# Remodelling an antibody against a Serratia phage tail assembly protein

The starting design was an antibody Fv lying across a largely helical surface of a phage tail assembly protein from Serratia. All structures and binding effects described here, however plausible, were computed rather than measured.

Target: MSYPANTKEIKFYSPLTLENGSQLTSVLMREPLVRDRIEFSRMKGNDLENEVAMIANLCNMNVADVERLTSADFSQLEDMFNDFLLPPDKREKSTSSEG

Starting design: VH: QVQLQESGPGLVQPSQSLSITCTVSGFSLSIAIIHWVRQSPGKGLEWLGVIRRKGKANYNAAFISRLSISKDNSKSQVFFKMNSLQTNDTAIYFCVRPIGLFWTLAYWGQGTLVTVSA VL: DVLMTQTPLSLPVSLGDQASISCRSSQTLQKYFGITLLEWYLQKPGQSPKLLIYKVSKRFSGVPDRFSGSGSGTDFTLKISRVEAADLGVYYCFQVDLLESTFGGGTKLEIK

Co-folded model of the target and the binder:
């Protein structure tokens, strides 16, 4: 099984307390697929609402939880999304692979 | 509030190197992408390059042989260095912070004029 | 490399006129997530450029609705329905590419 070849970890600066009381300290964002582009094109909200919903889906998070992230942590998710839009050899490397 | 401020040498002689520092405030540089743009009388606006959150830079192909961009997150500073200046490198140099998922250039510094003259 | 060509280079108008500025790319612009990242900026003398339009046709916050953008493929247009004195300056189109972005050469909007 080839895993996690299509995901990248983002560590939050401010861990998020979920409804069940657990702490979410990091998330894995999966690489967007054509299916995700199709779903994004069908969304009916404004730009920010649609972007939040798409980020939530890529991170397997509830939209409500993404809305509770700090701006700094949401910016990390935005940056990772942009990196996935580049060809693999043009991406910034993960912290585990960087010296 | 988001602010960017460029600081450069003003006057540079041909064949010398240019160093400009962009000091940012109102956001953490460690989570931000910064673009560099110049404005010259002959060519108007030219996109020069970008430095991404973890420090990787991409450059305009016409400048890649003589341009380097780096940063120091702890000082909130981005460094622009361009070698082998010629008189047609006379321009106002800007650092720029984008917004959104698709790099819309919303926040511009006031710019710093660099004159290349013998 | 993508070349962005603007026409006209100079556009003299009377206040109240409609203005139309063209931007043409040398090749179909790269789409990111299905979106064409084409923007328009205005620069007035002594000022930093200001964003007007992004994603071809979306007005940035605070931009009057007399500004509109359109186009697809290689051909893009900025229209100003009724030119005001505050609209004078140099207009630039800009294509966003996550690797290498490109400005057009500029169009000076000026009084006849």
């Amino acid at each position: 099984m080839s895993y996690p070849a299509n995901t990248k970890e983002i560590k939050f600066y401010s861990p998020l307390t979920l409804e069940n009381g657990s702490q979410l300290t990091s998330v894995l964002m999966r690489e967007p697929l054509v299916r995700d582009r199709i779903e994004f094109s069908r969304m009916k909200g404004n730009d920010l609402e649609n972007e939040v919903a798409m980020i939530a889906n890529l991170c397997n998070m509830n939209v409500a939880d993404v809305e509770r992230l700090t701006s700094a942590d949401f910016s990390q998710l935005e940056d990772m999304f942009n990196d996935f839009l580049l060809p693999p050899d043009k991406r910034e490397k993960s912290t585990s692979s960087e010296g | 509030q988001v602010q960017l401020q460029e600081s450069g040498p003003g006057l540079v002689q041909p064949s010398q190197s240019l160093s400009i520092t962009c000091t940012v405030s109102g956001f953490s540089l460690s989570i931000a992408i910064i673009h560099w743009v110049r404005q010259s009388p002959g060519k108007g606006l030219e996109w020069l390059g970008v430095i991404r959150r973890k420090g990787k830079a991409n450059y305009n192909a016409a400048f890649i042989s003589r341009l380097s961009i780096s940063k120091d997150n702890s000082k909130s500073q981005v460094f622009f260095k361009m070698n082998s200046l010629q008189t047609n490198d006379t321009a106002i140099y800007f650092c720029v912070r984008p917004i959104g998922l698709f790099w819309t250039l919303a926040y511009w510094g006031q710019g710093t004029l660099v004159t290349v003259s013998a | 490399d993508v070349l962005m060509t603007q026409t006209p280079l100079s556009l003299p108008v009377s206040l109240g006129d409609q203005a139309s500025i063209s931007c043409r790319s040398s090749q179909t612009l790269q789409k990111y997530f299905g979106i064409t990242l084409l923007e328009w900026y205005l620069q007035k003398p002594g000022q930093s450029p200001k964003l007007l339009i992004y994603k071809v046709s979306k007005r940035f916050s605070g931009v009057p609705d007399r500004f509109s953008g359109s186009g697809s493929g290689t051909d893009f247009t900025l229209k100003i329905s009724r030119v005001e004195a505050a609209d004078l300056g140099v207009y630039y189109c800009f294509q966003v590419d996550l690797l290498e972005s490109t400005f057009g050469g500029g169009t000076k909007l000026e009084i006849k």

Numbering runs sequentially along each chain, without an antibody scheme. Light-chain Phe33 sat among target Pro32, Asp36, Arg37, Phe40, Met54 and Phe81. From CDR-H3, heavy-chain Leu101 and Phe102 also met target Phe81, while light-chain Tyr32, Leu98 and Leu99 covered target Leu85 and Leu86. Polar contacts flanked this hydrophobic patch: the basic CDR-H2 loop faced target Asp79, Asp83 and Glu92, and light-chain Tyr54, Lys55 and Lys58 gathered around target Asp47.

Each step modified the parent sequence, meaning the best design up to that point.

## Step 1

Changing heavy-chain alanine 106 to leucine left predicted binding about the same. Neither residue made steady contact with the target, so the extra bulk had no obvious partner. It was not kept.

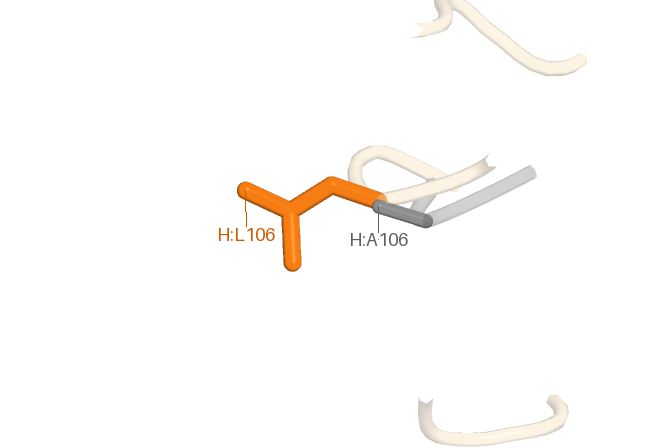
Heavy-chain alanine 106 to leucine, old side chain gray and new orange, with no target residue (blue in other close-ups) near enough to draw. These views use one predicted model apiece and draw its polar contacts as dashes; a bond that most other predictions lack is treated as absent in the text.

## Step 2

Heavy-chain glycine 100 to aspartate, with light-chain tyrosine 32 to valine, was predicted to impair binding and was dropped. The glycine had grazed target Glu78 and Asn82, whereas aspartate held no steady contact, and valine scarcely reached the tyrosine's partner, target Leu85. Charge repulsion or lost packing could have been responsible.

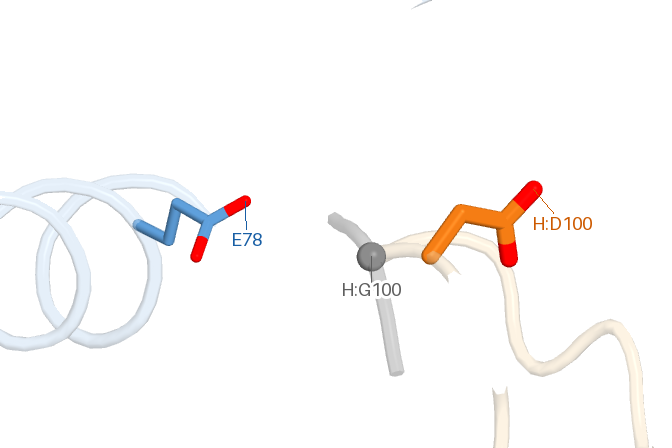
Heavy-chain glycine 100 to aspartate, beside target Glu78.

## Step 3

With heavy-chain leucine 101 to valine and light-chain phenylalanine 33 to aspartate, the modelled interaction got far weaker. This discarded variant could not be placed reliably, so its contacts were unknown. Both original residues had met target Phe81, and shortening one while charging the other probably disrupted the hydrophobic centre.

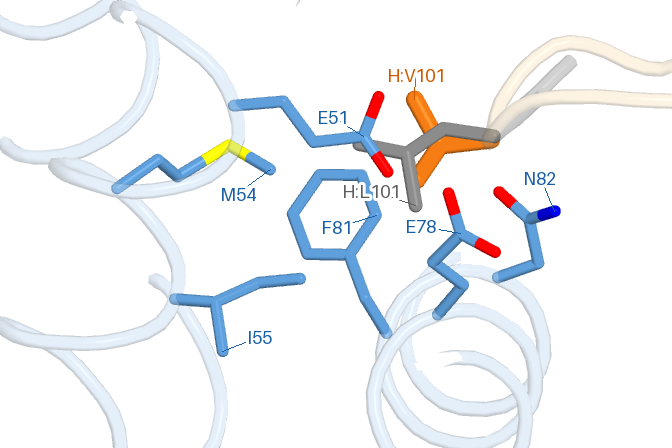
Heavy-chain leucine 101 to valine, with target Glu51, Glu78 and Phe81.

## Step 4

Heavy-chain lysine 54 to arginine plus light-chain leucine 98 to glycine made little predicted difference, and the parent sequence stayed. Arginine preserved the backbone hydrogen bond to target Glu92. Glycine gave up target Leu85 and Leu86, but heavy-chain Trp103 picked up both, perhaps compensating.

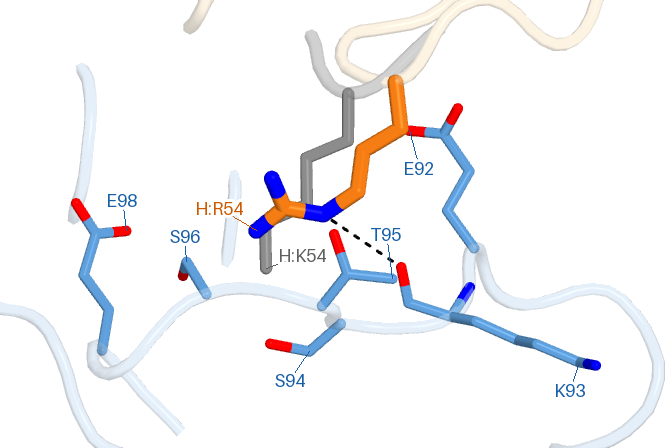
Heavy-chain lysine 54 to arginine, near target Glu92, Lys93 and Ser94.

## Step 5

Heavy-chain proline 98 to alanine and light-chain isoleucine 35 to leucine were together predicted to improve binding, and both entered the parent sequence. The first position still had no steady contact, and the second still only brushed target Phe40. Elsewhere, heavy-chain Arg52 gained a salt bridge to target Glu92 and light-chain Phe33 reached target Leu85, though heavy-chain Trp103 lost its hydrogen bond to target Asn82. The loops may have resettled, but neither replacement could be credited alone.

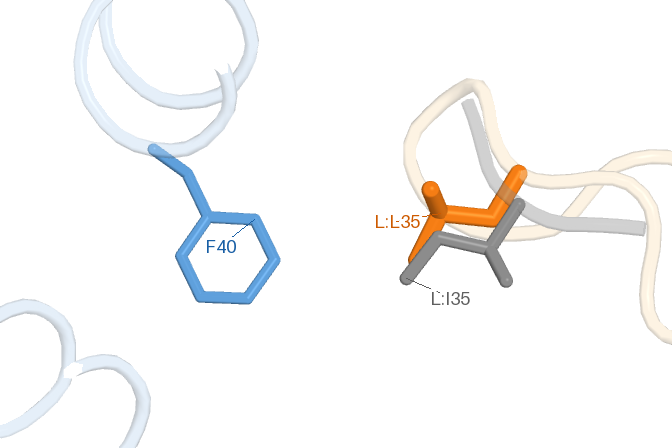
Light-chain isoleucine 35 to leucine, beside target Phe40.

## Step 6

Pairing heavy-chain leucine 101 to asparagine with light-chain glycine 34 to threonine was expected to hurt, and neither was retained. Asparagine added a hydrogen bond to target Asn82 but surrendered packing against Glu78 and Phe81, while threonine met target Ser41. The new contacts may not have repaid the lost hydrophobic burial.

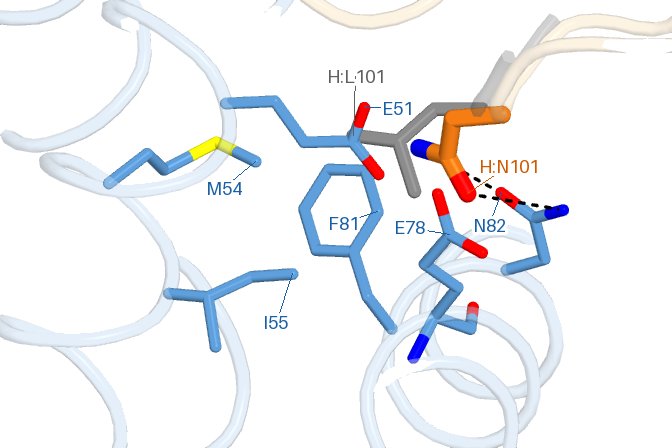
Heavy-chain leucine 101 to asparagine, with target Glu51, Phe81 and Asn82.

## Step 7

The modelled interaction held steady after light-chain tyrosine 54 to histidine, which was not adopted. Tyrosine had hydrogen-bonded to target Asp47, which histidine only skimmed. That bond seemed dispensable, although new CDR-H3 contacts with target Glu51 and Phe40 may have offset its loss.

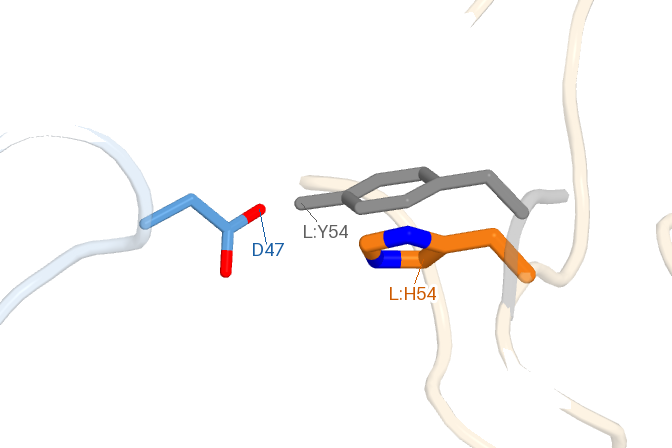
Light-chain tyrosine 54 to histidine, beside target Asp47.

## Step 8

Light-chain phenylalanine 33 to leucine was predicted to impair binding, so phenylalanine stayed. Leucine retained much of the pocket but lost target Pro32 and Asp36. This isolated replacement suggested that hydrophobicity was not enough, and that the ring's reach and shape mattered.

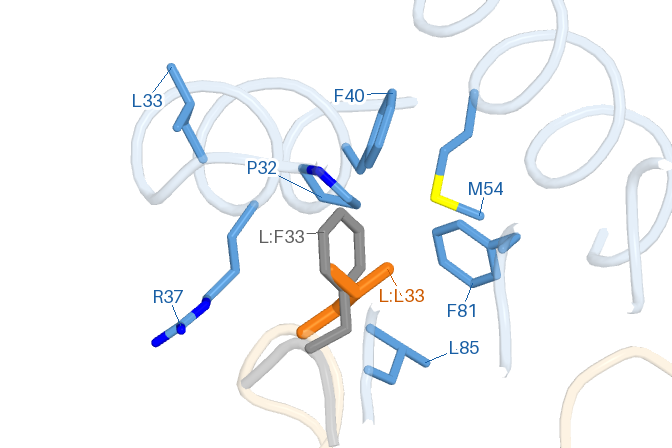
Light-chain phenylalanine 33 to leucine, among target Pro32, Phe40, Met54 and Phe81.

## Step 9

Heavy-chain isoleucine 31 to phenylalanine and heavy-chain phenylalanine 102 to glycine were expected to hurt severely, and were discarded. The new ring at 31 kept target Ala72 but lost Ser71, and glycine abandoned target Phe81. Removing aromatic packing and loosening CDR-H3 was a plausible cause, though position 31 could have contributed.

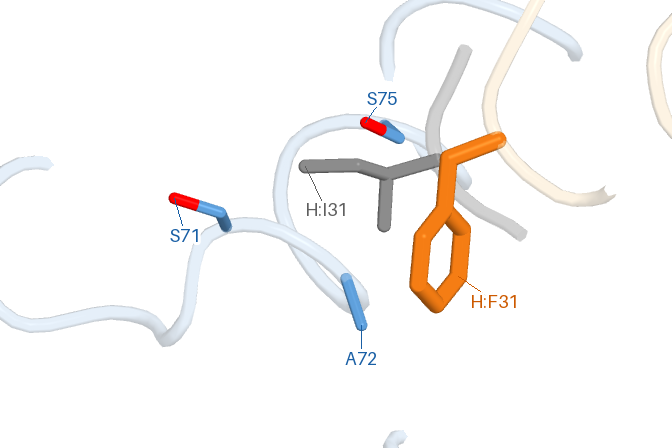
Heavy-chain isoleucine 31 to phenylalanine, near target Ser71, Ala72 and Ser75.

## Step 10

After heavy-chain isoleucine 31 to threonine and light-chain phenylalanine 33 to tyrosine, the modelled interaction got weaker, leaving the parent sequence in place. Threonine lost target Ser71, and tyrosine lost target Asp36 and Met54. A hydroxyl may have fitted poorly in the largely nonpolar pocket, but its effect was not isolated.

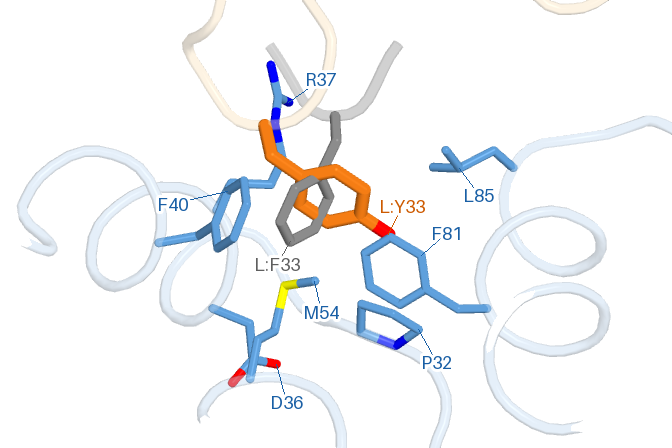
Light-chain phenylalanine 33 to tyrosine, with target Asp36, Phe40 and Met54.

## Step 11

Light-chain tyrosine 54 to asparagine was predicted to be roughly neutral and was not carried forward. Asparagine preserved the hydrogen bond to target Asp47 without the ring's packing, suggesting that this framework position did not need an aromatic residue.

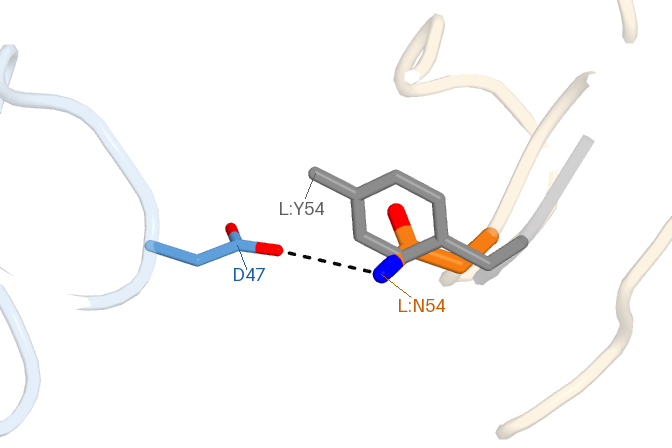
Light-chain tyrosine 54 to asparagine, beside target Asp47.

## Step 12

Combining heavy-chain leucine 101 to phenylalanine with light-chain phenylalanine 33 to tyrosine was predicted to impair binding greatly, and the pair was dropped. The ring at 101 reached further, to target Met54 and Ile55, but tyrosine lost target Asp36, and heavy-chain Arg52 lost its salt bridge. Two enlarged residues sharing target Met54 and Phe81 may have crowded the centre.

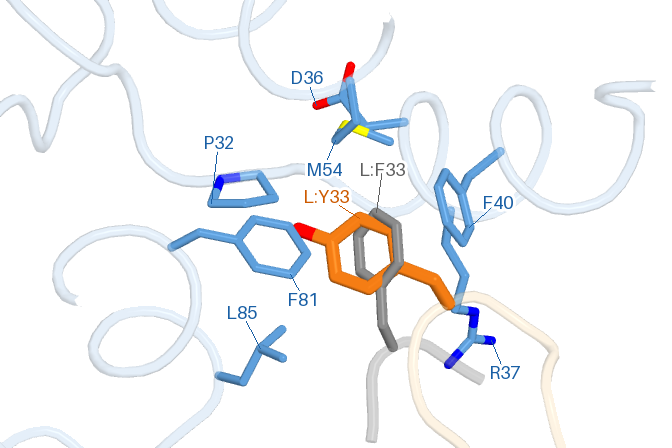
Light-chain phenylalanine 33 to tyrosine, among target Phe40, Met54 and Phe81.

## Step 13

Two light-chain replacements, phenylalanine 33 to tyrosine and tyrosine 54 to arginine, were expected to hurt and were set aside. Yet the new tyrosine kept the pocket contacts and hydrogen-bonded to the backbone of target Asp36, while arginine formed a salt bridge with target Asp47. The contacts did not explain the result; the cost of stripping water from polar groups was one possibility.

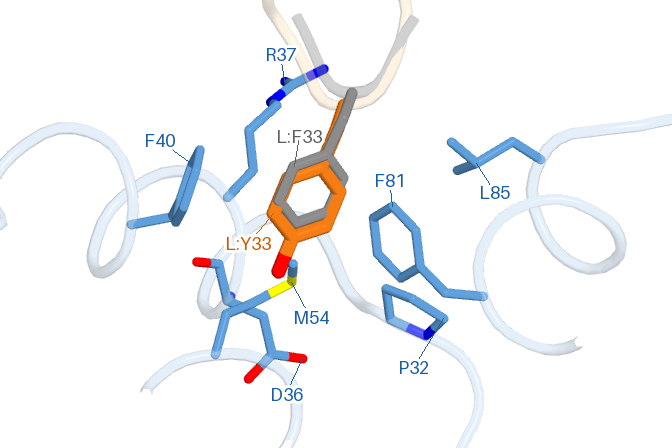
Light-chain phenylalanine 33 to tyrosine, with target Pro32, Asp36 and Arg37.

## Step 14

Predicted binding hardly moved with heavy-chain lysine 56 to tyrosine, so lysine remained. Tyrosine still rested against target Glu92 and added Lys93, but extra packing near the end of the target chain apparently counted for little.

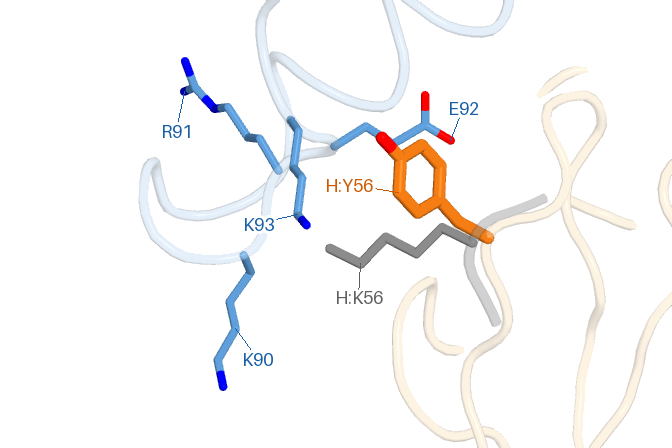
Heavy-chain lysine 56 to tyrosine, alongside target Lys90 through Lys93.

## Step 15

Heavy-chain arginine 52 to lysine made the modelled interaction stronger and joined the parent sequence. Lysine kept the salt bridge to target Glu92 while shedding arginine's packing against it. The smaller charged group may have been easier to accommodate, although the contacts alone did not account for the gain.

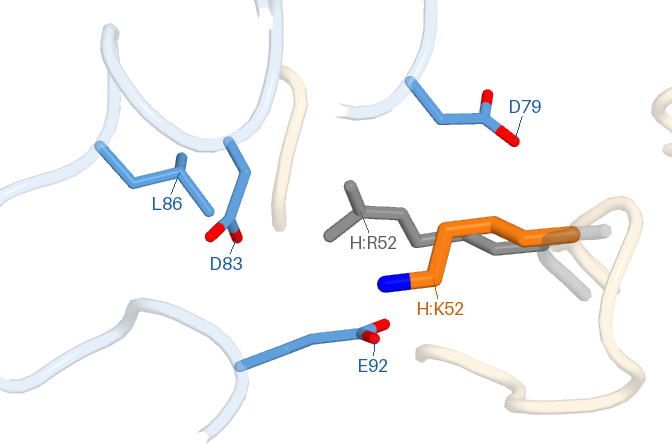
Heavy-chain arginine 52 to lysine, with target Asp79, Asp83, Leu86 and Glu92.

## Step 16

Light-chain leucine 98 to phenylalanine was expected neither to help nor to hurt appreciably, and was not kept. The ring retained target Asn82 and Leu86 and added Leu85. Light-chain Tyr32 and Phe33 already covered that leucine, perhaps leaving little to gain.

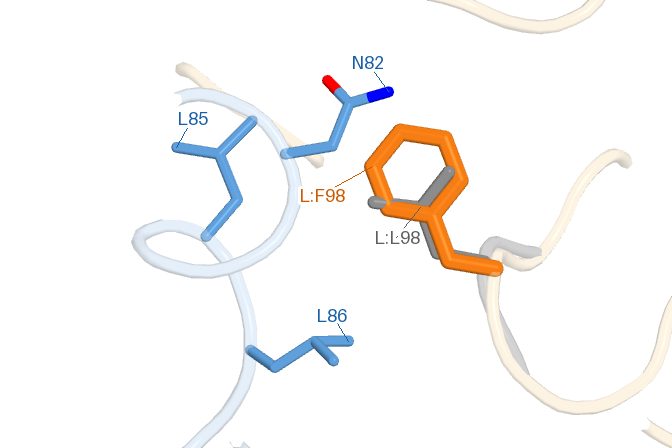
Light-chain leucine 98 to phenylalanine, near target Asn82, Leu85 and Leu86.

## Step 17

On changing heavy-chain leucine 101 to histidine, the modelled interaction got weaker, so leucine stayed. Histidine held the same packing partners and made side-chain hydrogen bonds to target Glu51 and Asn82. However, its backbone bond to Glu51 disappeared, and heavy-chain Phe102 lost target Phe81. A rigid, polar ring seemed to suit this site less well than leucine.

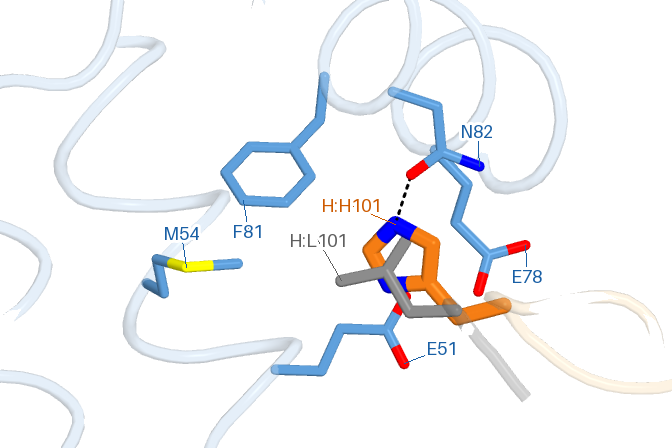
Heavy-chain leucine 101 to histidine, among target Glu51, Phe81 and Asn82.

## Step 18

Heavy-chain lysine 56 to arginine, with light-chain leucine 99 to alanine, was predicted to impair binding and was rejected. Either basic residue only grazed target Glu92, whereas alanine lost leucine's packing against target Leu86 and Lys90. That loss was the likelier cause, though it was not tested separately.

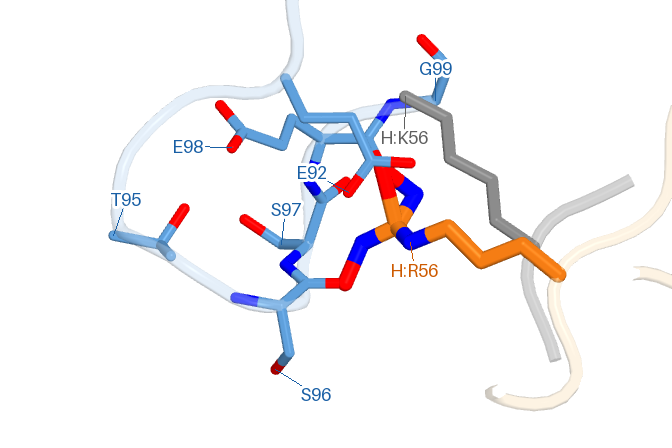
Heavy-chain lysine 56 to arginine, near target Glu92, Thr95 and Glu98.

## The resulting design and what the target favors

The best design came from step 15 and carried heavy-chain proline 98 to alanine, heavy-chain arginine 52 to lysine and light-chain isoleucine 35 to leucine. It was predicted to bind far better than the start, with moderate confidence in the modelled interface.

Final design: VH: QVQLQESGPGLVQPSQSLSITCTVSGFSLSIAIIHWVRQSPGKGLEWLGVIKRKGKANYNAAFISRLSISKDNSKSQVFFKMNSLQTNDTAIYFCVRAIGLFWTLAYWGQGTLVTVSA VL: DVLMTQTPLSLPVSLGDQASISCRSSQTLQKYFGLTLLEWYLQKPGQSPKLLIYKVSKRFSGVPDRFSGSGSGTDFTLKISRVEAADLGVYYCFQVDLLESTFGGGTKLEIK

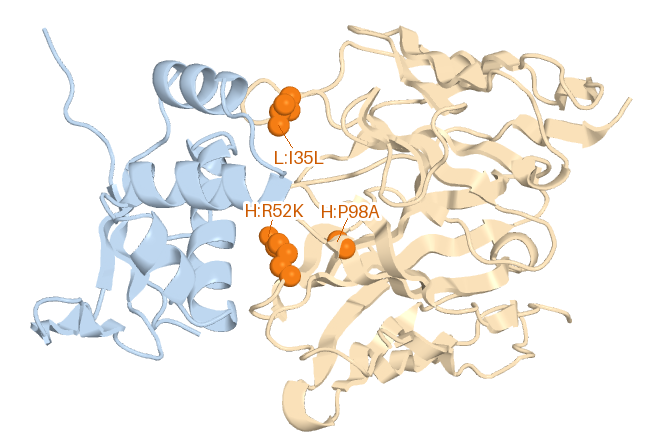
The final complex, with the target pale blue, the binder pale orange and side chains differing from the start as orange spheres.

The predictions favored a closely fitted hydrophobic centre around target Phe81: phenylalanine at light-chain 33, leucine at heavy-chain 101 and probably phenylalanine at heavy-chain 102. Every variant altering these positions fared worse, although only leucine at 33 and histidine at 101 were tested alone. Paired replacements also gave tentative support to keeping heavy-chain Ile31, light-chain Tyr32 and light-chain Leu99 for the surrounding packing.

At the acidic rim, the favored design presented basic side chains: heavy-chain Lys52, preferred over arginine, to target Glu92; heavy-chain Arg53 to target Glu78 and Asp79; and light-chain Lys55 and Lys58 to target Asp47. Of these, only position 52 was varied. Light-chain 54 and 98 appeared more tolerant than the centre, and loop residues with little direct contact were worth exploring. Above all, the predictions favored leaving the central side chains their size and nonpolar character, and avoiding smaller, bulkier or more polar substitutes even when they offered new hydrogen bonds.